# Reading a minibinder interface, mutation by mutation

A phenylalanine on one of the target's helices offers its aromatic ring to the binder, beside a stretch of leucines, alanines and a tryptophan. The target is an RNA polymerase sigma factor 70 region 4 type 2 domain-containing protein from Streptomycetaceae, and the binder is a 72-residue minibinder that meets it with two helices. Every structure and every change in binding here is computed rather than measured.

Target sequence: MPATTPPPARTSPHRPQRTGAAFLDPDFGLRALHDLNHDRYLRYAALLLPAAEAYQAIKAAYDELAERWPRVLAARSPAACAWQTVRRRVCALAGPHPLGSVSHLSETQQDVLVLHLVLDLPKAEVAALTGTDPATVHAHLRSLGSAAGHLA

Starting binder: MTEKEKKIKKKKEMIEYVKEEIEYLEERIEYLRKEGIFEEDPALQTNKTFKLKLLKSMLEQVEEKLEKVENQ

The two are predicted to dock like this:
Amino acid sequence: MPATTPPPARTSPHRPQRTGAAFLDPDFGLRALHDLNHDRYLRYAALLLPAAEAYQAIKAAYDELAERWPRVLAARSPAACAWQTVRRRVCALAGPHPLGSVSHLSETQQDVLVLHLVLDLPKAEVAALTGTDPATVHAHLRSLGSAAGHLA
Amino acid sequence: MTEKEKKIKKKKEMIEYVKEEIEYLEERIEYLRKEGIFEEDPALQTNKTFKLKLLKSMLEQVEEKLEKVENQ
Repeated sequence: MPATTPPPARTSPHRPQRTGAAFLDPDFGLRALHDLNHDRYLRYAALLLPAAEAYQAIKAAYDELAERWPRVLAARSPAACAWQTVRRRVCALAGPHPLGSVSHLSETQQDVLVLHLVLDLPKAEVAALTGTDPATVHAHLRSLGSAAGHLA
Repeated sequence: MTEKEKKIKKKKEMIEYVKEEIEYLEERIEYLRKEGIFEEDPALQTNKTFKLKLLKSMLEQVEEKLEKVENQ
């Protein structure tokens, strides 16, 4: 009889046991986040705010992320946590109306509009920045085409 | 223990922690890929890949900082 050996390693990998995330210095994580995303955060903020306020909003976002860094790093999507914090801080300073003509769109649709259509970021970069995937970004672009027909 | 020795010990402990997290995450990504889960949830792949890049960048920075402290 031929031996039918089940495939190895079908169990989920075990998370290593370590004394808490207290060893994670937020400065290293924030520097890494800065190295990966800061240029795109700044381009987004500078679209909606004067340069000084754009810098202020992004610094405030980093300060907020630092205060909760272990939770950010443990989140399902650290990229989405960071992005949502940046967007919230930028929009708070920008005031009512910078996105007023598209405020009826979902937040995700607004993000795709601004990042892809206005800032000209490739779909893969939008996905990485916001913590989603290129197919989801594409689906939102198709949805925006329908919504833009109503706006016109 | 001197202040320099405390800084070195803390950074070595962080390096070990981050290396173990990277290793776990690489194994987790391979498991999820083989099980076809990324096909059902492509955003999960994006998020795991981003976290891996983040941890690797953190590791590089801590290793650089440790080298500087050790050479002072």

All mutations are in the binder. Each step is compared with the parent sequence, meaning the best design up to that point.

## Step 1: R28->F

Is R28->F an improvement or a regression?

Result: A large predicted regression. Binder R28, on helix 1, only grazes target S12 and P13, and with phenylalanine there the binder cannot be placed reliably. Such faint contacts do not explain so large a loss.

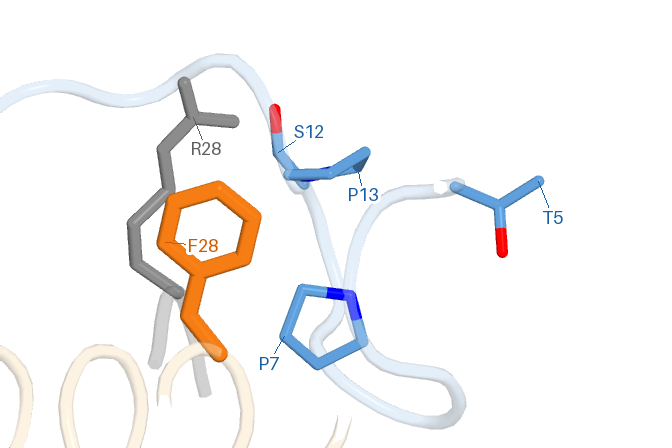
Binder R28->F near target P7, S12 and P13, with the old side chain gray, the new one orange and target residues blue. Dashes in these pictures mark polar contacts in a single prediction; the description keeps to bonds found in a majority of the models.

## Step 2: E13->Q and Y24->S

In short, what is the expected effect of E13->Q with Y24->S?

Result: They are expected to diminish binding greatly. On helix 1, E13 rests against target F23, and Y24 against target P13, H14 and R15. The variant has no dependable pose. Losing the tyrosine ring may be responsible, but neither mutation is tested alone.

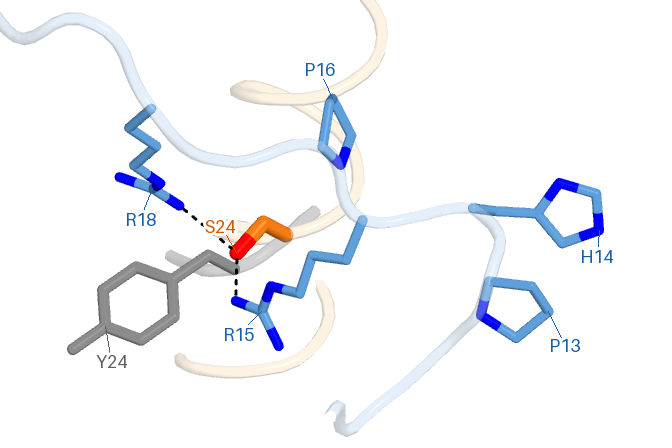
Y24->S beside target P13, H14 and R15.

## Step 3: Q61->R

Does Q61->R improve on the parent sequence?

Result: No, predicted binding declines. Q61, on helix 2, lies against target F28 and R31, while the arginine variant's placement is uncertain. A positive charge beside target R31 plausibly brings repulsion.

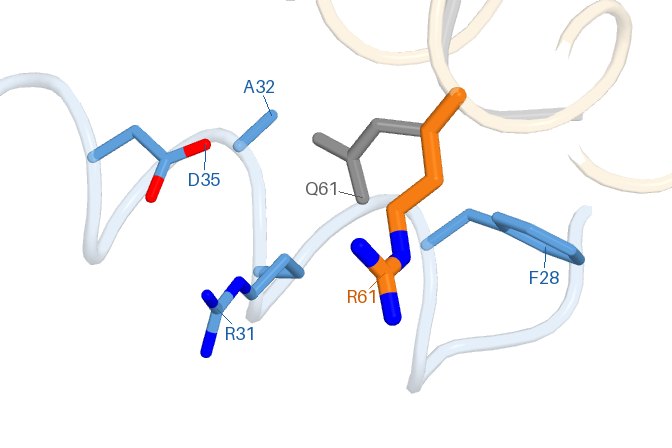
Q61->R with target F28, R31, A32 and D35.

## Step 4: V62->I

Is V62->I worth synthesizing if the goal is tighter binding?

Result: Likely yes, since it is predicted to bind far better, and it becomes the parent sequence. Both side chains reach from helix 2 to target F28, but isoleucine's extra carbon probably fills the space more fully. Binder M58 now also touches that ring, Q61 hydrogen-bonds to the target F28 backbone, and Y17 meets target A21.

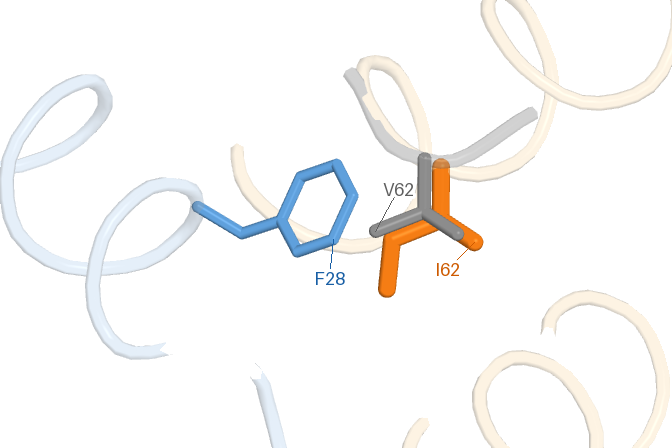
V62->I next to target F28.

## Step 5: L54->P

We need a binder at least as good as the parent sequence. Does L54->P clear that bar?

Result: No, it is predicted to fall far short. L54, midway along helix 2, nestles among target A32, L33, L36 and W69. With proline, no credible complex emerges, probably because it both removes hydrophobic bulk and disrupts the helix.

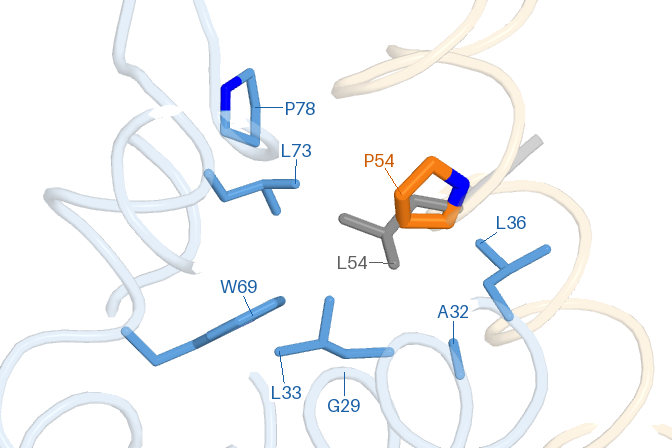
L54->P overlaid on the parent's pose, with target A32, L33, L36 and W69.

## Step 6: Q61->H

What would you expect Q61->H to do to binding, if anything?

Result: The prediction is stronger binding, and H61 is carried forward. Glutamine touches target F28 and bonds to its backbone, whereas histidine lies against target R31 and A32 and hydrogen-bonds to D35. A compact donor may suit this aspartate without arginine's full positive charge. Elsewhere, binder K11 reaches target F28, M58 trades that ring for target L73, and K65 no longer sits close to the like-charged target R31.

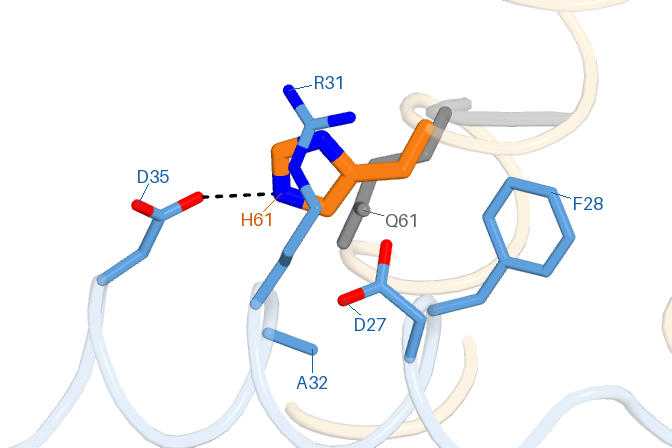
Q61->H among target F28, R31, A32 and D35.

## Step 7: I62->Q

For binding, is I62->Q an advance or a setback?

Result: A large predicted setback. I62 presses on target F28, and the glutamine variant finds no convincing pose. A polar amide is presumably a poor substitute for hydrocarbon against this ring.

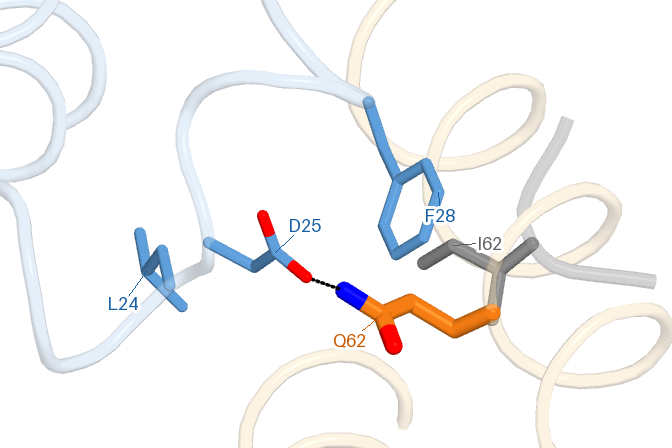
I62->Q near target L24, D25 and F28.

## Step 8: K53->Y and K65->L

Briefly, what effect should K53->Y with K65->L have?

Result: Binding is expected to drop sharply. On helix 2, K53 leans on target L36 and K65 on target F28. The double mutant cannot be positioned with confidence, so its contacts cannot tell us which change does the harm.

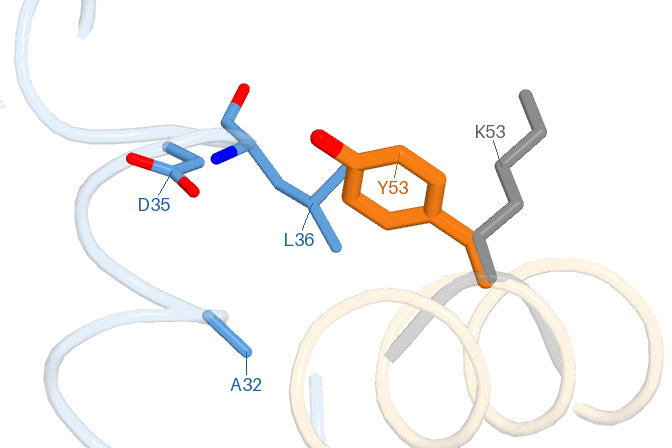
K53->Y overlaid on the parent's pose, with target A32, D35 and L36.

## Step 9: R28->E

Compared with the parent sequence, does R28->E bind better?

Result: Yes, modelled binding improves, and E28 is kept. Neither side chain holds a steady target contact, and binder H61 loses its touch on target A32, so contacts do not explain the gain. One possibility is that negative charge suits the target's arginine-bearing N-terminal stretch. Simply removing arginine seems insufficient, given the phenylalanine result.

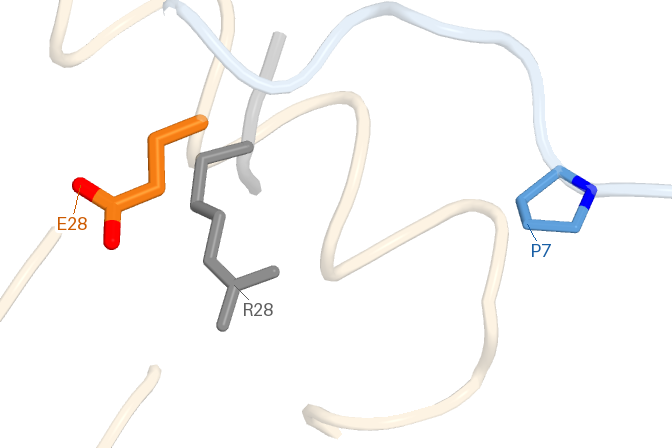
Binder R28->E with target P7.

## Step 10: M58->L

If we want tighter binding, is M58->L worth making?

Result: No, it is predicted to bind far worse. M58, on helix 2, fits against target G29, A32 and L73, and leucine leaves the binding arrangement unresolved. The spot may need a flexible, unbranched chain.

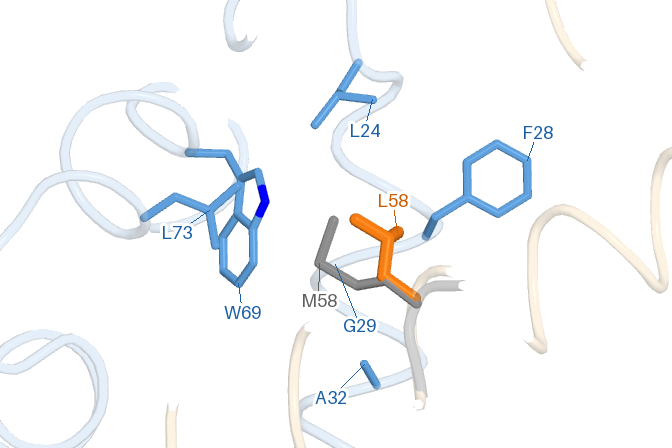
M58->L overlaid on the parent's pose, with target G29, A32 and L73.

## Step 11: I62->A

Does I62->A at least match the parent sequence?

Result: No, its computed binding falls well short. Alanine still touches target F28, but presumably covers much less of it than isoleucine. Binder K11 loses that ring, Y17 its hydrogen bond to the target A21 backbone, and A43 its contact with target T132, although Y24 gains target P13 and H14.

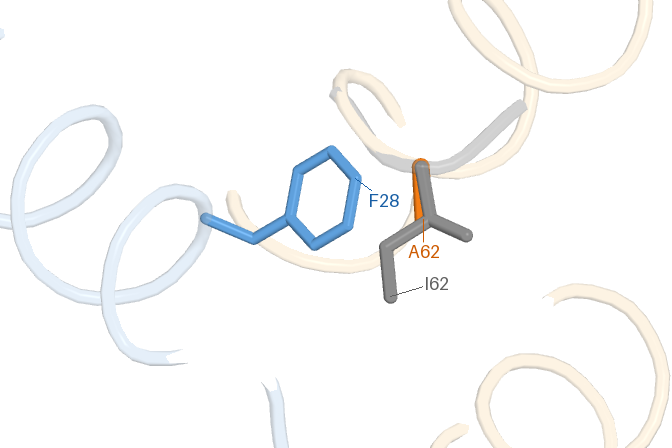
I62->A beside target F28.

## Step 12: N47->Y

What is N47->Y likely to do to binding strength?

Result: It is predicted to weaken it greatly. N47, early in helix 2, hydrogen-bonds to target S77, while tyrosine finds no lasting partner. The binder shifts, and its Y17 loses target G20 and A21. The ring is probably too bulky for this polar spot.

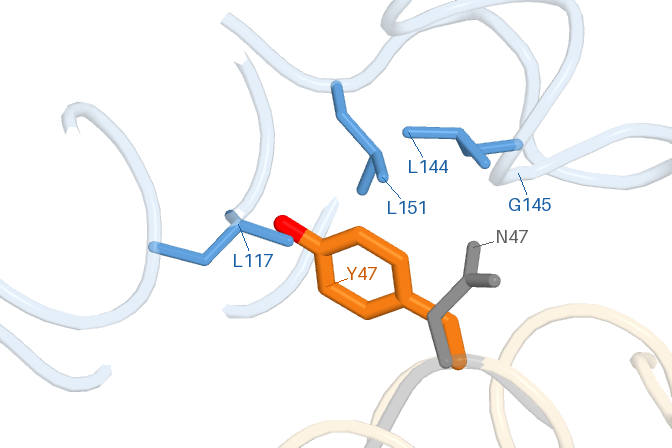
N47->Y, with the parent overlaid on the variant's pose and target L117, L144, G145 and L151 drawn.

## Step 13: K11->L and I62->M

Is K11->L with I62->M an improvement or a regression?

Result: A predicted improvement, and both enter the parent sequence. Positions 11 and 62, on different helices, contact target F28 before and after, and binder M14 gains target D25. A more hydrophobic enclosure for the ring may be the reason, though neither mutation can be credited alone.

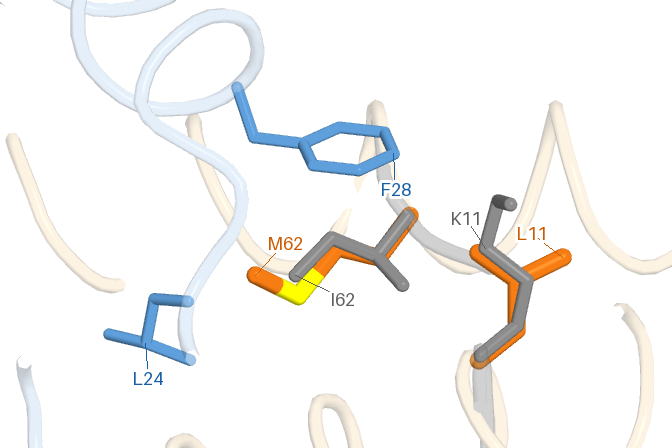
K11->L and I62->M with target L24 and F28.

## Step 14: Y17->F

How should Y17->F affect binding?

Result: It is expected to have essentially no effect, so Y17 stays. On helix 1, either ring lies across target G20, A21, F23 and L24. The hydrogen bond to the target A21 backbone disappears, perhaps offset as F17 reaches target R18 and binder V18 meets target L24.

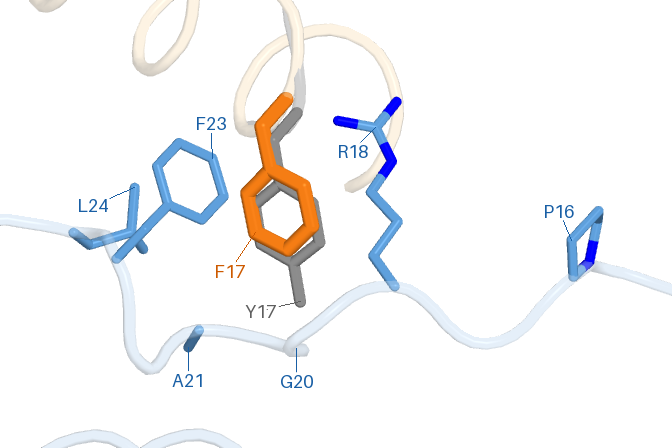
Y17->F with target R18, G20, A21, F23 and L24.

## Step 15: M14->E

Does M14->E bind better than the parent sequence?

Result: No, predicted binding is on a par, and M14 stays. This helix 1 methionine touches target F23, L24, D25 and F28. Glutamate keeps F23 and L24, loses F28 and hydrogen-bonds to the D25 backbone. That bond may compensate, along with new contacts from binder V18 to target L24 and binder Y31 to target A9.

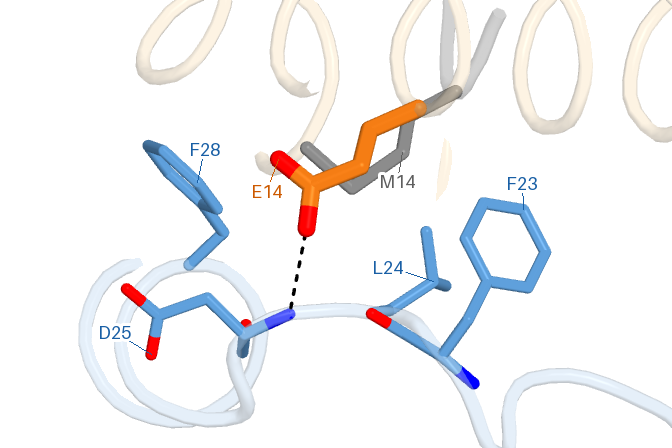
M14->E with target F23, L24, D25 and F28.

## Step 16: A43->K and S57->D

Is A43->K with S57->D worth synthesizing for tighter binding?

Result: No, it is modelled to bind far worse. On helix 2, A43 touches target D133, while S57 touches target A32 and hydrogen-bonds to D35. The variant sits differently, with K43 lacking a steady partner and D57 meeting target L99, G100 and S101. Repulsion between binder D57 and target D35 could disfavor the original site, but the two mutations are not separated.

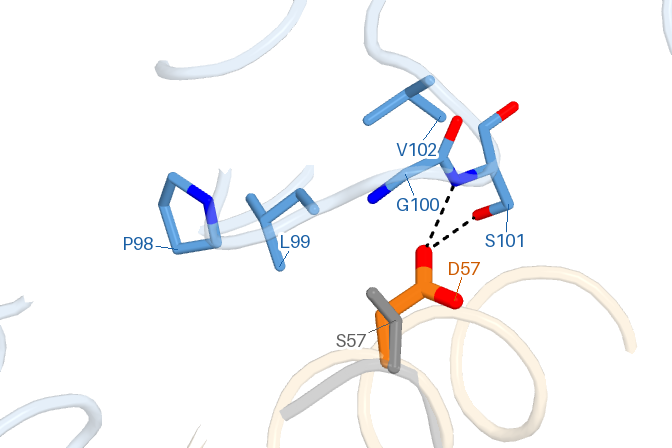
S57->D, with the parent overlaid on the variant's pose and target L99, G100 and S101 drawn.

## What this target asks of a binder

The best design carries K11->L, R28->E, Q61->H and V62->M. It is predicted to bind far better than the start, through a confidently modelled interface.

Final binder: MTEKEKKIKKLKEMIEYVKEEIEYLEEEIEYLRKEGIFEEDPALQTNKTFKLKLLKSMLEHMEEKLEKVENQ

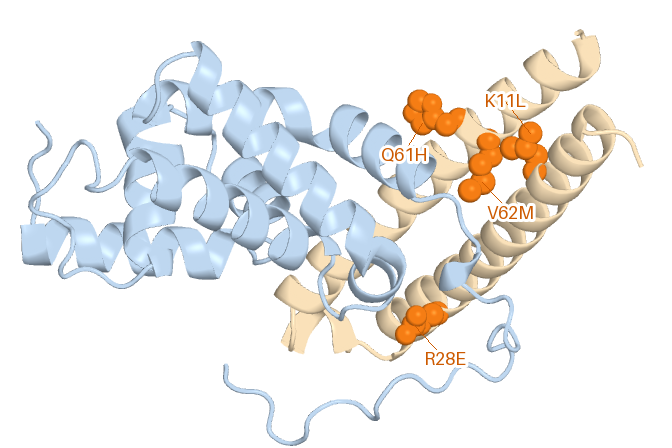
The final complex, with the target pale blue, the binder pale orange and side chains that differ from the start as orange spheres.

The predictions favor surrounding target F28 with sizeable hydrophobic side chains. Binder position 62 does well as isoleucine, or as methionine paired with L11, and poorly when small or polar. Along helix 2, they favor keeping L54 against target L33, L36 and W69, and flexible M58 against target G29 and L73. Binder F50, K51 and L55 extend this surface but are untested.

The preferred polar contacts are compact: binder N47 to target S77, and binder S57 and H61 to target D35. On helix 1, position 17 accepts tyrosine or phenylalanine, position 14 accepts methionine or glutamate, and position 28 does best with glutamate.

The predictions argue against proline at binder position 54, leucine at 58, arginine at 61, and the aromatic rings tried at 28 and 47. Less certainly, because the evidence comes from paired mutations, they also discourage shrinking binder Y24, replacing K53 and K65, or placing an acid beside target D35.